Recognition of TadA by a helical minibinder

A leucine at the end of a helix, with a lysine on one side and a second leucine on the other, marked a site on TadA, the tRNA(Arg) A34 adenosine deaminase of Rugamonas. Nearby, a loop presented another leucine between acidic residues. An 81-residue minibinder was varied against this surface, each mutant being made from the best design so far, called the working design. All structures and binding outcomes described here were computed, and none came from an experiment.

Target sequence: MHQQNTPASAALSTVELALLREAIELSAQARRDGRHPFAALVANELGEVVARAGNNSMPPQGDPTQHAELVAAARAAKLLTPEQLAKCTLYTSAEPCCMCSGAIYWTNIGRVVYALSEHSLLGLTGAHPENPTFSLPCREVFARGQHQVEVLGPMLEAEAAQPHAGFW

Starting binder: QLPYSPAELERSREATKETLSALMAKQDELTRIENGPHPGSPRQRRAVAAQQAKVNEARDIYENKAQLYIAMRRANERAAQ

Structure prediction before any mutation:
Amino acid sequence: MHQQNTPASAALSTVELALLREAIELSAQARRDGRHPFAALVANELGEVVARAGNNSMPPQGDPTQHAELVAAARAAKLLTPEQLAKCTLYTSAEPCCMCSGAIYWTNIGRVVYALSEHSLLGLTGAHPENPTFSLPCREVFARGQHQVEVLGPMLEAEAAQPHAGFW
Amino acid sequence: QLPYSPAELERSREATKETLSALMAKQDELTRIENGPHPGSPRQRRAVAAQQAKVNEARDIYENKAQLYIAMRRANERAAQ
Repeated sequence: MHQQNTPASAALSTVELALLREAIELSAQARRDGRHPFAALVANELGEVVARAGNNSMPPQGDPTQHAELVAAARAAKLLTPEQLAKCTLYTSAEPCCMCSGAIYWTNIGRVVYALSEHSLLGLTGAHPENPTFSLPCREVFARGQHQVEVLGPMLEAEAAQPHAGFW
Repeated sequence: QLPYSPAELERSREATKETLSALMAKQDELTRIENGPHPGSPRQRRAVAAQQAKVNEARDIYENKAQLYIAMRRANERAAQ
């Protein structure tokens, strides 16, 4: 049996890993602020953060569409052109749902890196009524598009799970 | 031996960060105007258009600085090969 030569996984650089860890820490901050423990950020190709968001899906301050990825992508799109966004990466503490995948696609953000998989998240949330997961993978959503979105993840799942411990 | 010194790269990186900060501040001001009183009035529409122009200009300045920094870094990387 010869060694199978897998493509170099799209391994994250030290800077990219730090950005994903920042998204995880922002998810912990969202929990400390009394919100669901999800967060995302958008960074340009220099690794500089252009937008940050925690989940804001609960009333009265927010609404159910204000997932972290959606809000972060929307903020970045007010700042940058689609051509600039195509060179940006969205880092998120959890795999984007189909709604957020659509937001990432329509803002033209070229790349998504996520930590906690939706499958692992479902194991933490169970049937919790505040998080009825959709179970439509972001890769399936992006595969239907007319332009490509690169997806990396899951990774750092143990770290990404910590803000959810005892939350659901 | 390298086309750009560490000090030159750092100045370019800092200049780019400054233009990004300026762009973000101008976008924040646009948001403030959009959320102000009398939405949709001719006066507000003119203020929004004027501030949008400032945002667009800041965005171009940011992009130019970012591309310059990236080009400098790439030139050093090529020379180091």

The starting binder met the target with two helices. On the first, T16 touched target L46, K17 and L20 lay against target E48, and L20 also reached target V50. Binder L23, M24 and Q27 gathered around target L79, the leucine at the end of the helix. On the binder's second helix, R59, Y62 and E63 formed hydrogen bonds to the target's L79 backbone, N44 and Q84, respectively, while Y69 and I70 rested against target L46.

Against the starting design, the R59K mutant was predicted to lose on binding. The binder's arginine had hydrogen-bonded to the backbone of target L79 and lain along target L80 and Q84. Lysine bonded to the backbone of target K78 instead and touched L79. The charge was conserved, so the loss probably reflected the reach and shape of arginine's guanidinium group.

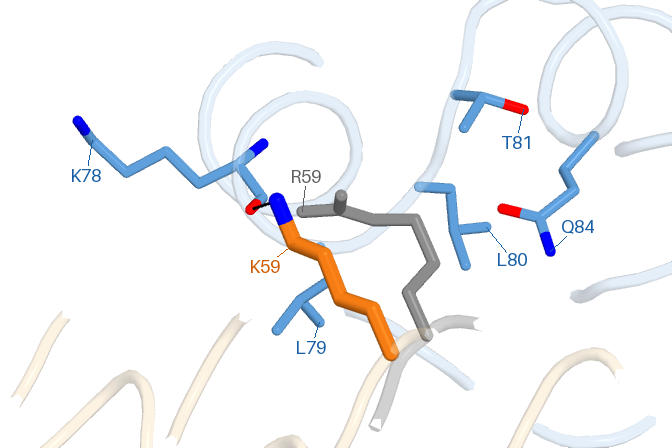
Binder R59K beside target K78, L79, L80, T81 and Q84, with the old side chain in gray, the new one in orange and target residues in blue. In every panel, a dashed line is a polar contact in that particular model; the description keeps to bonds found in a majority of the models.

Swapping in M24I, Q27R and T31D together gave a stronger predicted binder. On the first helix, isoleucine kept methionine's contact with target L79, and arginine, like glutamine, lay against target K78 and L79, although it brought a positive charge close to that of K78. Binder position 31 had no lasting contact before or after. A better fit around the leucine may have outweighed the repulsion, but no single substitution could be credited. All three entered the working design.

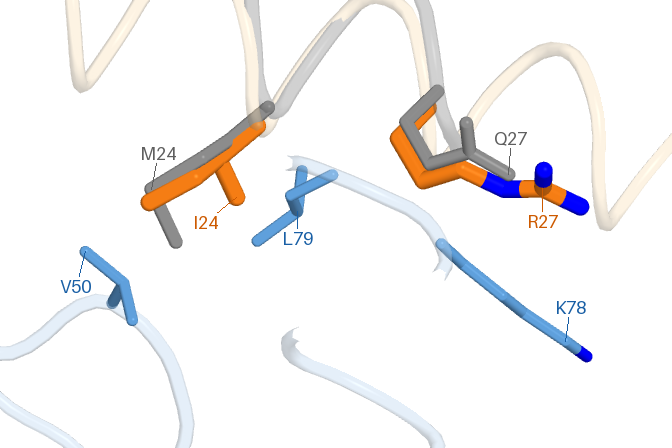
Binder Q27R and M24I with target V50, K78 and L79.

What R59K, Y69F and R73A did together was sharply reduce predicted binding. Binder R59 had held the target's L79 backbone, Y69 had touched target L46, and R73 had lacked a steady partner. The mutant could not be placed reliably on the target, so its contacts were unknown. R59K had already been unfavorable alone, but the other substitutions may have added to the loss.

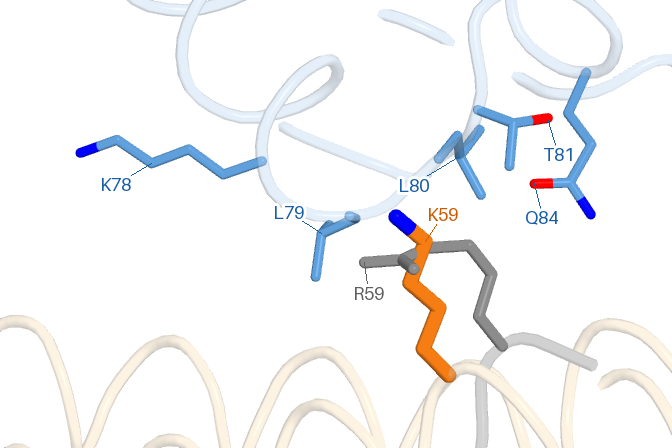
Binder R59K with target K78, L79, L80, T81 and Q84.

Predicted affinity after R73M alone was greatly reduced. Neither arginine nor methionine at this position on the binder's second helix made a persistent contact with the target, so the contacts did not explain the result.

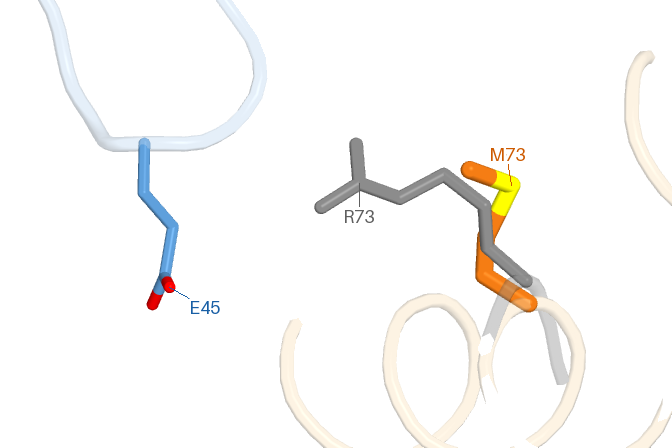
Binder R73M with target E45.

Against the working design, the combination of I24T, R27Y and G36A was expected to lose heavily. Binder I24 and R27 had both touched target L79, whereas G36 sat in a loop without a regular partner. No dependable bound structure emerged. A smaller, more polar threonine and a bulky tyrosine may have spoiled the fit around the leucine, although an effect of alanine on the binder's loop could not be excluded.

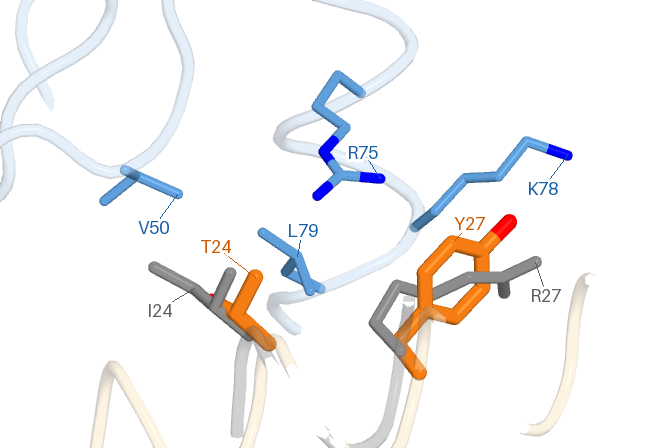
Binder R27Y and I24T with target V50, R75, K78 and L79.

Introducing R59S left a much weaker binder in the model. Serine retained neither the hydrogen bond to the target's L79 backbone nor the contacts with its L79, L80 and Q84, presumably because it was too short to span the gap. The far end of the interface changed as well: binder R13 gained contact with target L46, K17 gained a backbone hydrogen bond with target E48, and I70 lost contact with target L46. The gains evidently did not compensate.

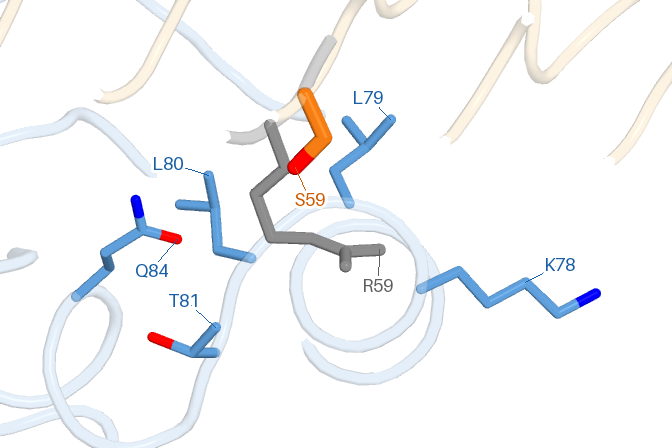
Binder R59S with target K78, L79, L80, T81 and Q84.

The effect of R59M was a steep fall in computed binding. Methionine offered a long, flexible side chain, but no charge and no donor for the hydrogen bond to the target's L79 backbone, and the mutant's position on the target was uncertain. Together with the lysine and serine mutants, this suggested that the site needed both the length and the polar tip of arginine.

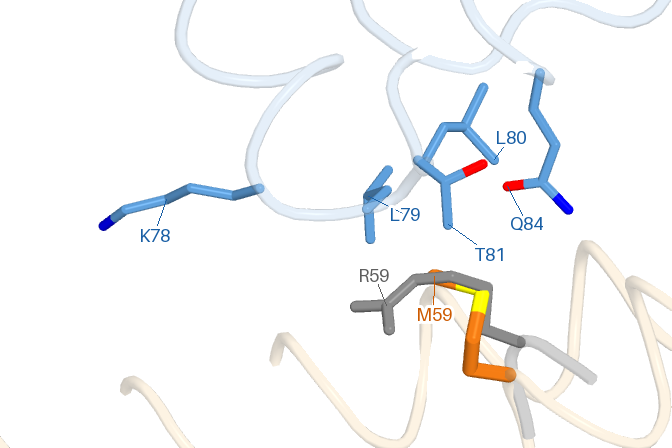
Binder R59M with target K78, L79, L80, T81 and Q84.

Modelled affinity after L23F was far lower. The leucine on the binder's first helix had nestled against target L79, and no trustworthy complex was obtained with phenylalanine. Since both side chains are hydrophobic, the likely difficulty was shape, with a large, flat ring fitting poorly where a branched chain had sat.

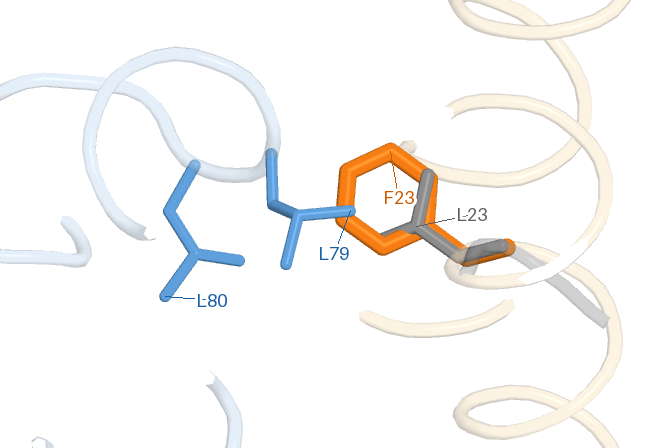
Binder L23F, laid onto the earlier design's pose, with target L79 and L80.

Compared with the working design, R27K was predicted to lose by a wide margin. Lysine preserved the contacts with target K78 and L79, and the close approach of like charges at K78 was no longer seen. The contacts therefore gave no reason for the loss, and an apparent repulsion proved a poor guide to which residue could be replaced.

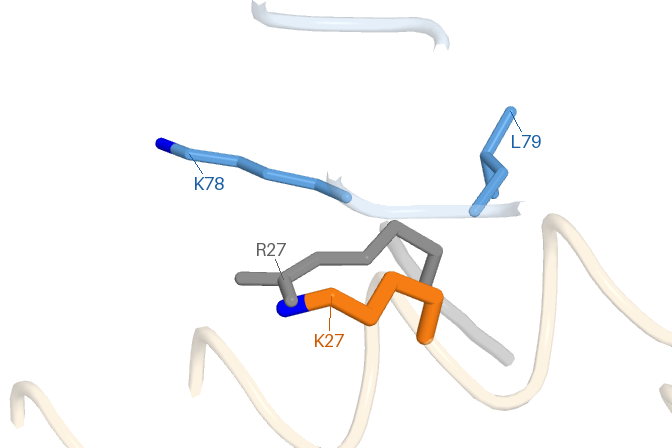
Binder R27K with target K78 and L79.

Swapping in T16V made the binder stronger by prediction. Valine, close to threonine in size but with a methyl group in place of the hydroxyl, kept the first helix in contact with target L46. Binder R13 also gained a salt bridge to target E48. Either the more hydrophobic partner for the leucine or the new ion pair could have contributed, and T16V was carried forward.

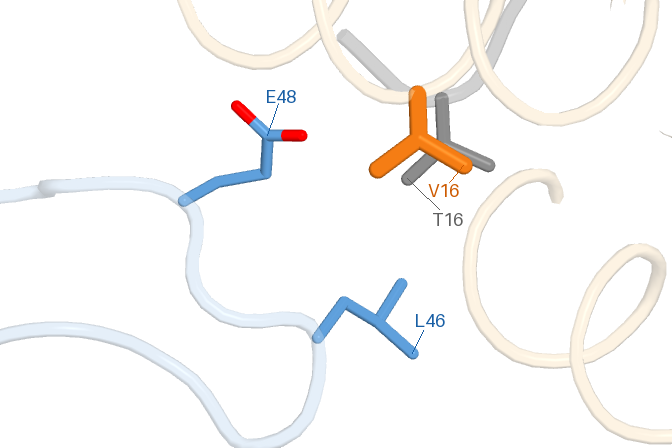
Binder T16V with target L46 and E48.

What Y4F did was leave predicted binding about as it was. The residue lay in a loop near the binder's N terminus and had no sustained contact with the target, with or without its hydroxyl. The working design kept the tyrosine.

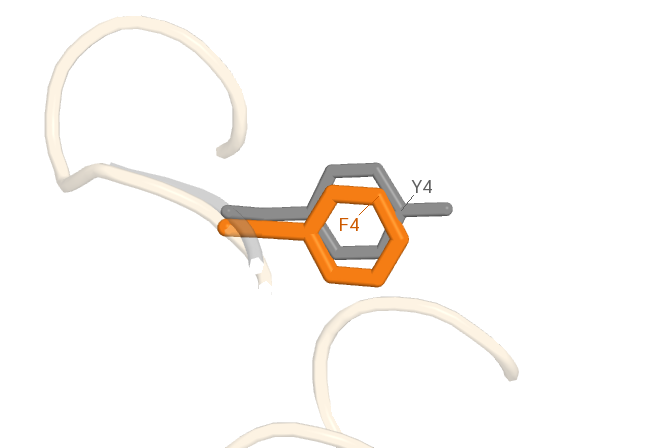
Binder Y4F, with no target residue close enough to be drawn.

Computed affinity after A66K was greatly improved. Alanine on the binder's second helix had made no steady contact, whereas lysine extended along target E45 and L46 and formed a salt bridge with E45. It appeared to suit both features of this loop, offering a hydrocarbon stem to the leucine and a charged tip to the glutamate. Although binder K17 lost its contact with target E48, the mutant became the working design.

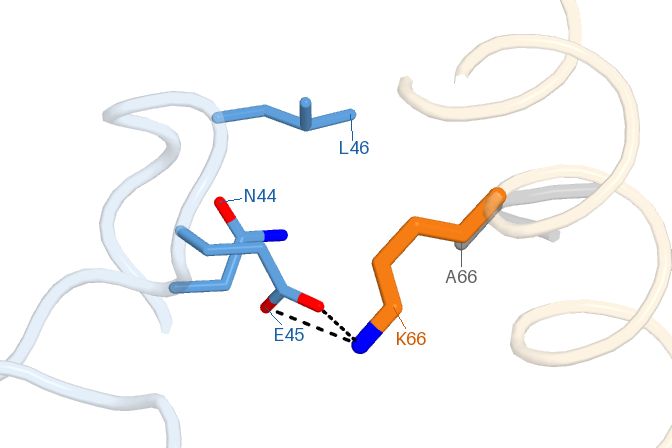
Binder A66K with target N44, E45 and L46.

Against that design, R27L, Y62W and K66R together were expected to bind far less well. Binder R27 had flanked target K78 and L79, Y62 had hydrogen-bonded to target N44 while touching L80, and K66 had paired with target E45. The new contacts could not be established. Tryptophan's greater bulk and lack of a hydroxyl offered one explanation, but changing R27 alone had already been costly, and the part played by K66R was unresolved.

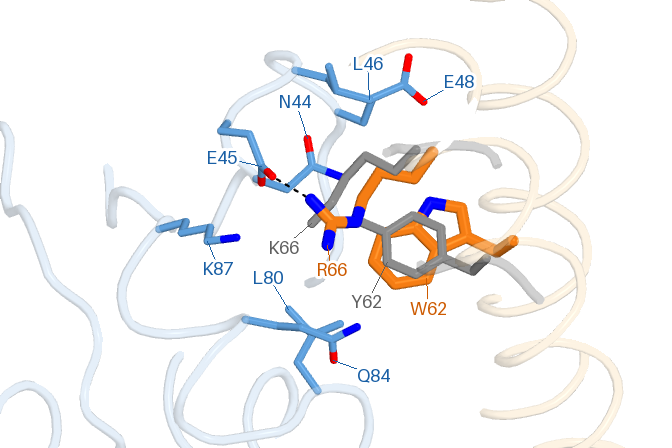
Binder K66R and Y62W with target N44, E45, L46, E48, L80, Q84 and K87.

Introducing L20A, L23A and E63R gave a much weaker predicted binder. The binder's leucines had covered target V50 and L79, and E63 had hydrogen-bonded to target Q84. The mutant had no well-defined placement. The alanines removed hydrophobic surface, and the new arginine reversed a charge one helical turn from binder R59, so any of the substitutions might have been responsible.

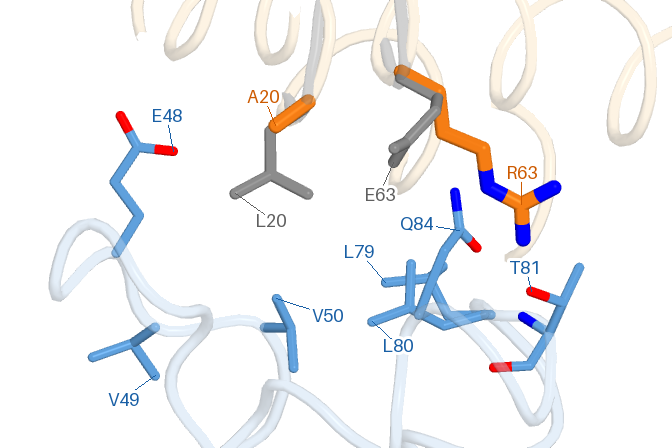
Binder L20A and E63R, laid onto the earlier design's pose, with target E48, V49, V50, L79, L80, T81 and Q84.

The effect of R27E was a large drop in modelled binding. On charge alone, glutamate should have suited the neighboring target K78 better than arginine did, yet no reliable complex emerged to show such a pair. Since lysine had also fared badly, arginine's particular shape against target K78 and L79 may have mattered more than the sign of its charge.

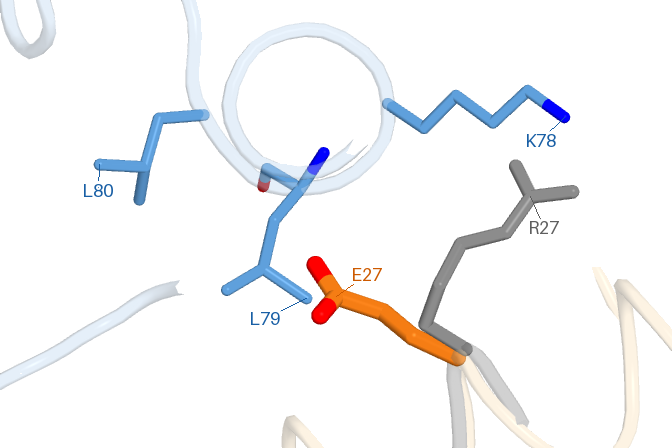
Binder R27E, laid onto the earlier design's pose, with target K78, L79 and L80.

Predicted affinity after R73H was essentially unchanged. The binder's arginine had only grazed target L46 in this design, histidine made no lasting contact, and binder K17 regained its contact with target E48. The contrast with methionine might have reflected a preference for a polar residue, although the two mutants came from different working designs. R73 was retained.

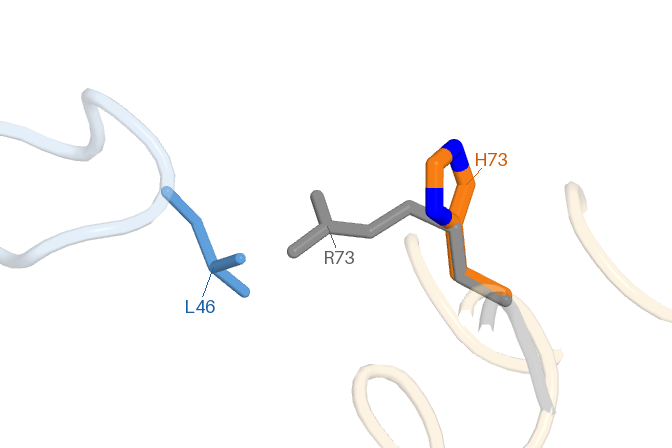
Binder R73H with target L46.

Set against the working design, the mutant with R27H, Y62R and I70T lost heavily on computed binding. The substitutions affected residues across the interface: binder R27 at target K78 and L79, Y62 at target N44 and L80, and I70 at target E45 and L46. Losing the tyrosine ring and part of isoleucine's nonpolar surface plausibly hurt, but without a credible bound structure or separate mutants the loss could not be apportioned.

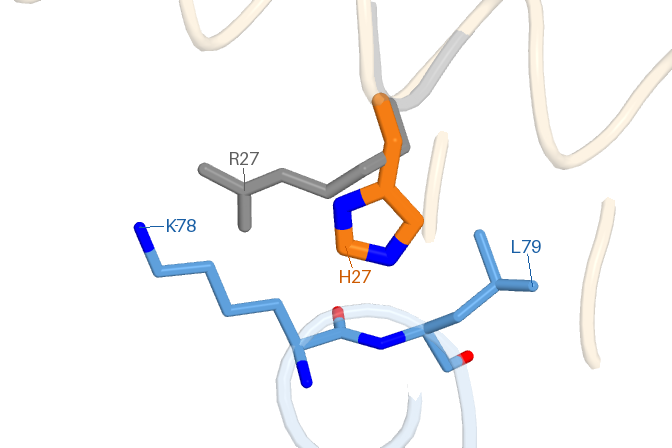
Binder R27H, laid onto the earlier design's pose, with target K78 and L79.

The best design overall carried T16V, M24I, Q27R, T31D and A66K. It was predicted to bind far better than the starting binder, and its interface was modelled with confidence.

Final binder: QLPYSPAELERSREAVKETLSALIAKRDELDRIENGPHPGSPRQRRAVAAQQAKVNEARDIYENKKQLYIAMRRANERAAQ

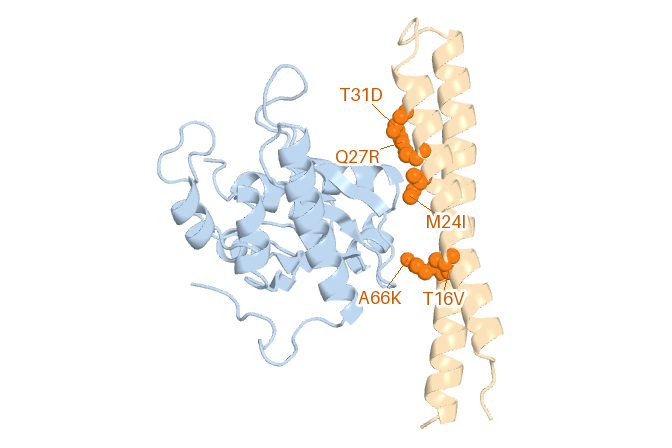
The final complex, with the target in pale blue, the binder in pale orange and the side chains that differ from the start as orange spheres.

The predictions favored a binder that covered both L79 and L46 of the target and made polar contacts around them. At target L79, this meant aliphatic side chains at binder positions 23 and 24, arginine at 27, and an arginine at 59 able to reach the backbone. Binder L20 covered target V50, while Y62 and E63 hydrogen-bonded to target N44 and Q84, although none of these three was varied alone. At the target's L46 loop, the predictions favored lysine at binder position 66 to pair with E45, supported by binder Y69 and I70 against the leucine and by a salt bridge from binder R13 to target E48. Valine was preferred to threonine at binder position 16, though it was not among the steady contacts of the final complex.

The changes to avoid in the binder, by these predictions, were phenylalanine at 23, methionine at 73, and replacement of the arginine at 27 or 59, even by lysine. Matching charges was favored where a lysine could also lie along the target's loop, but not where a glutamate displaced the arginine beside target K78.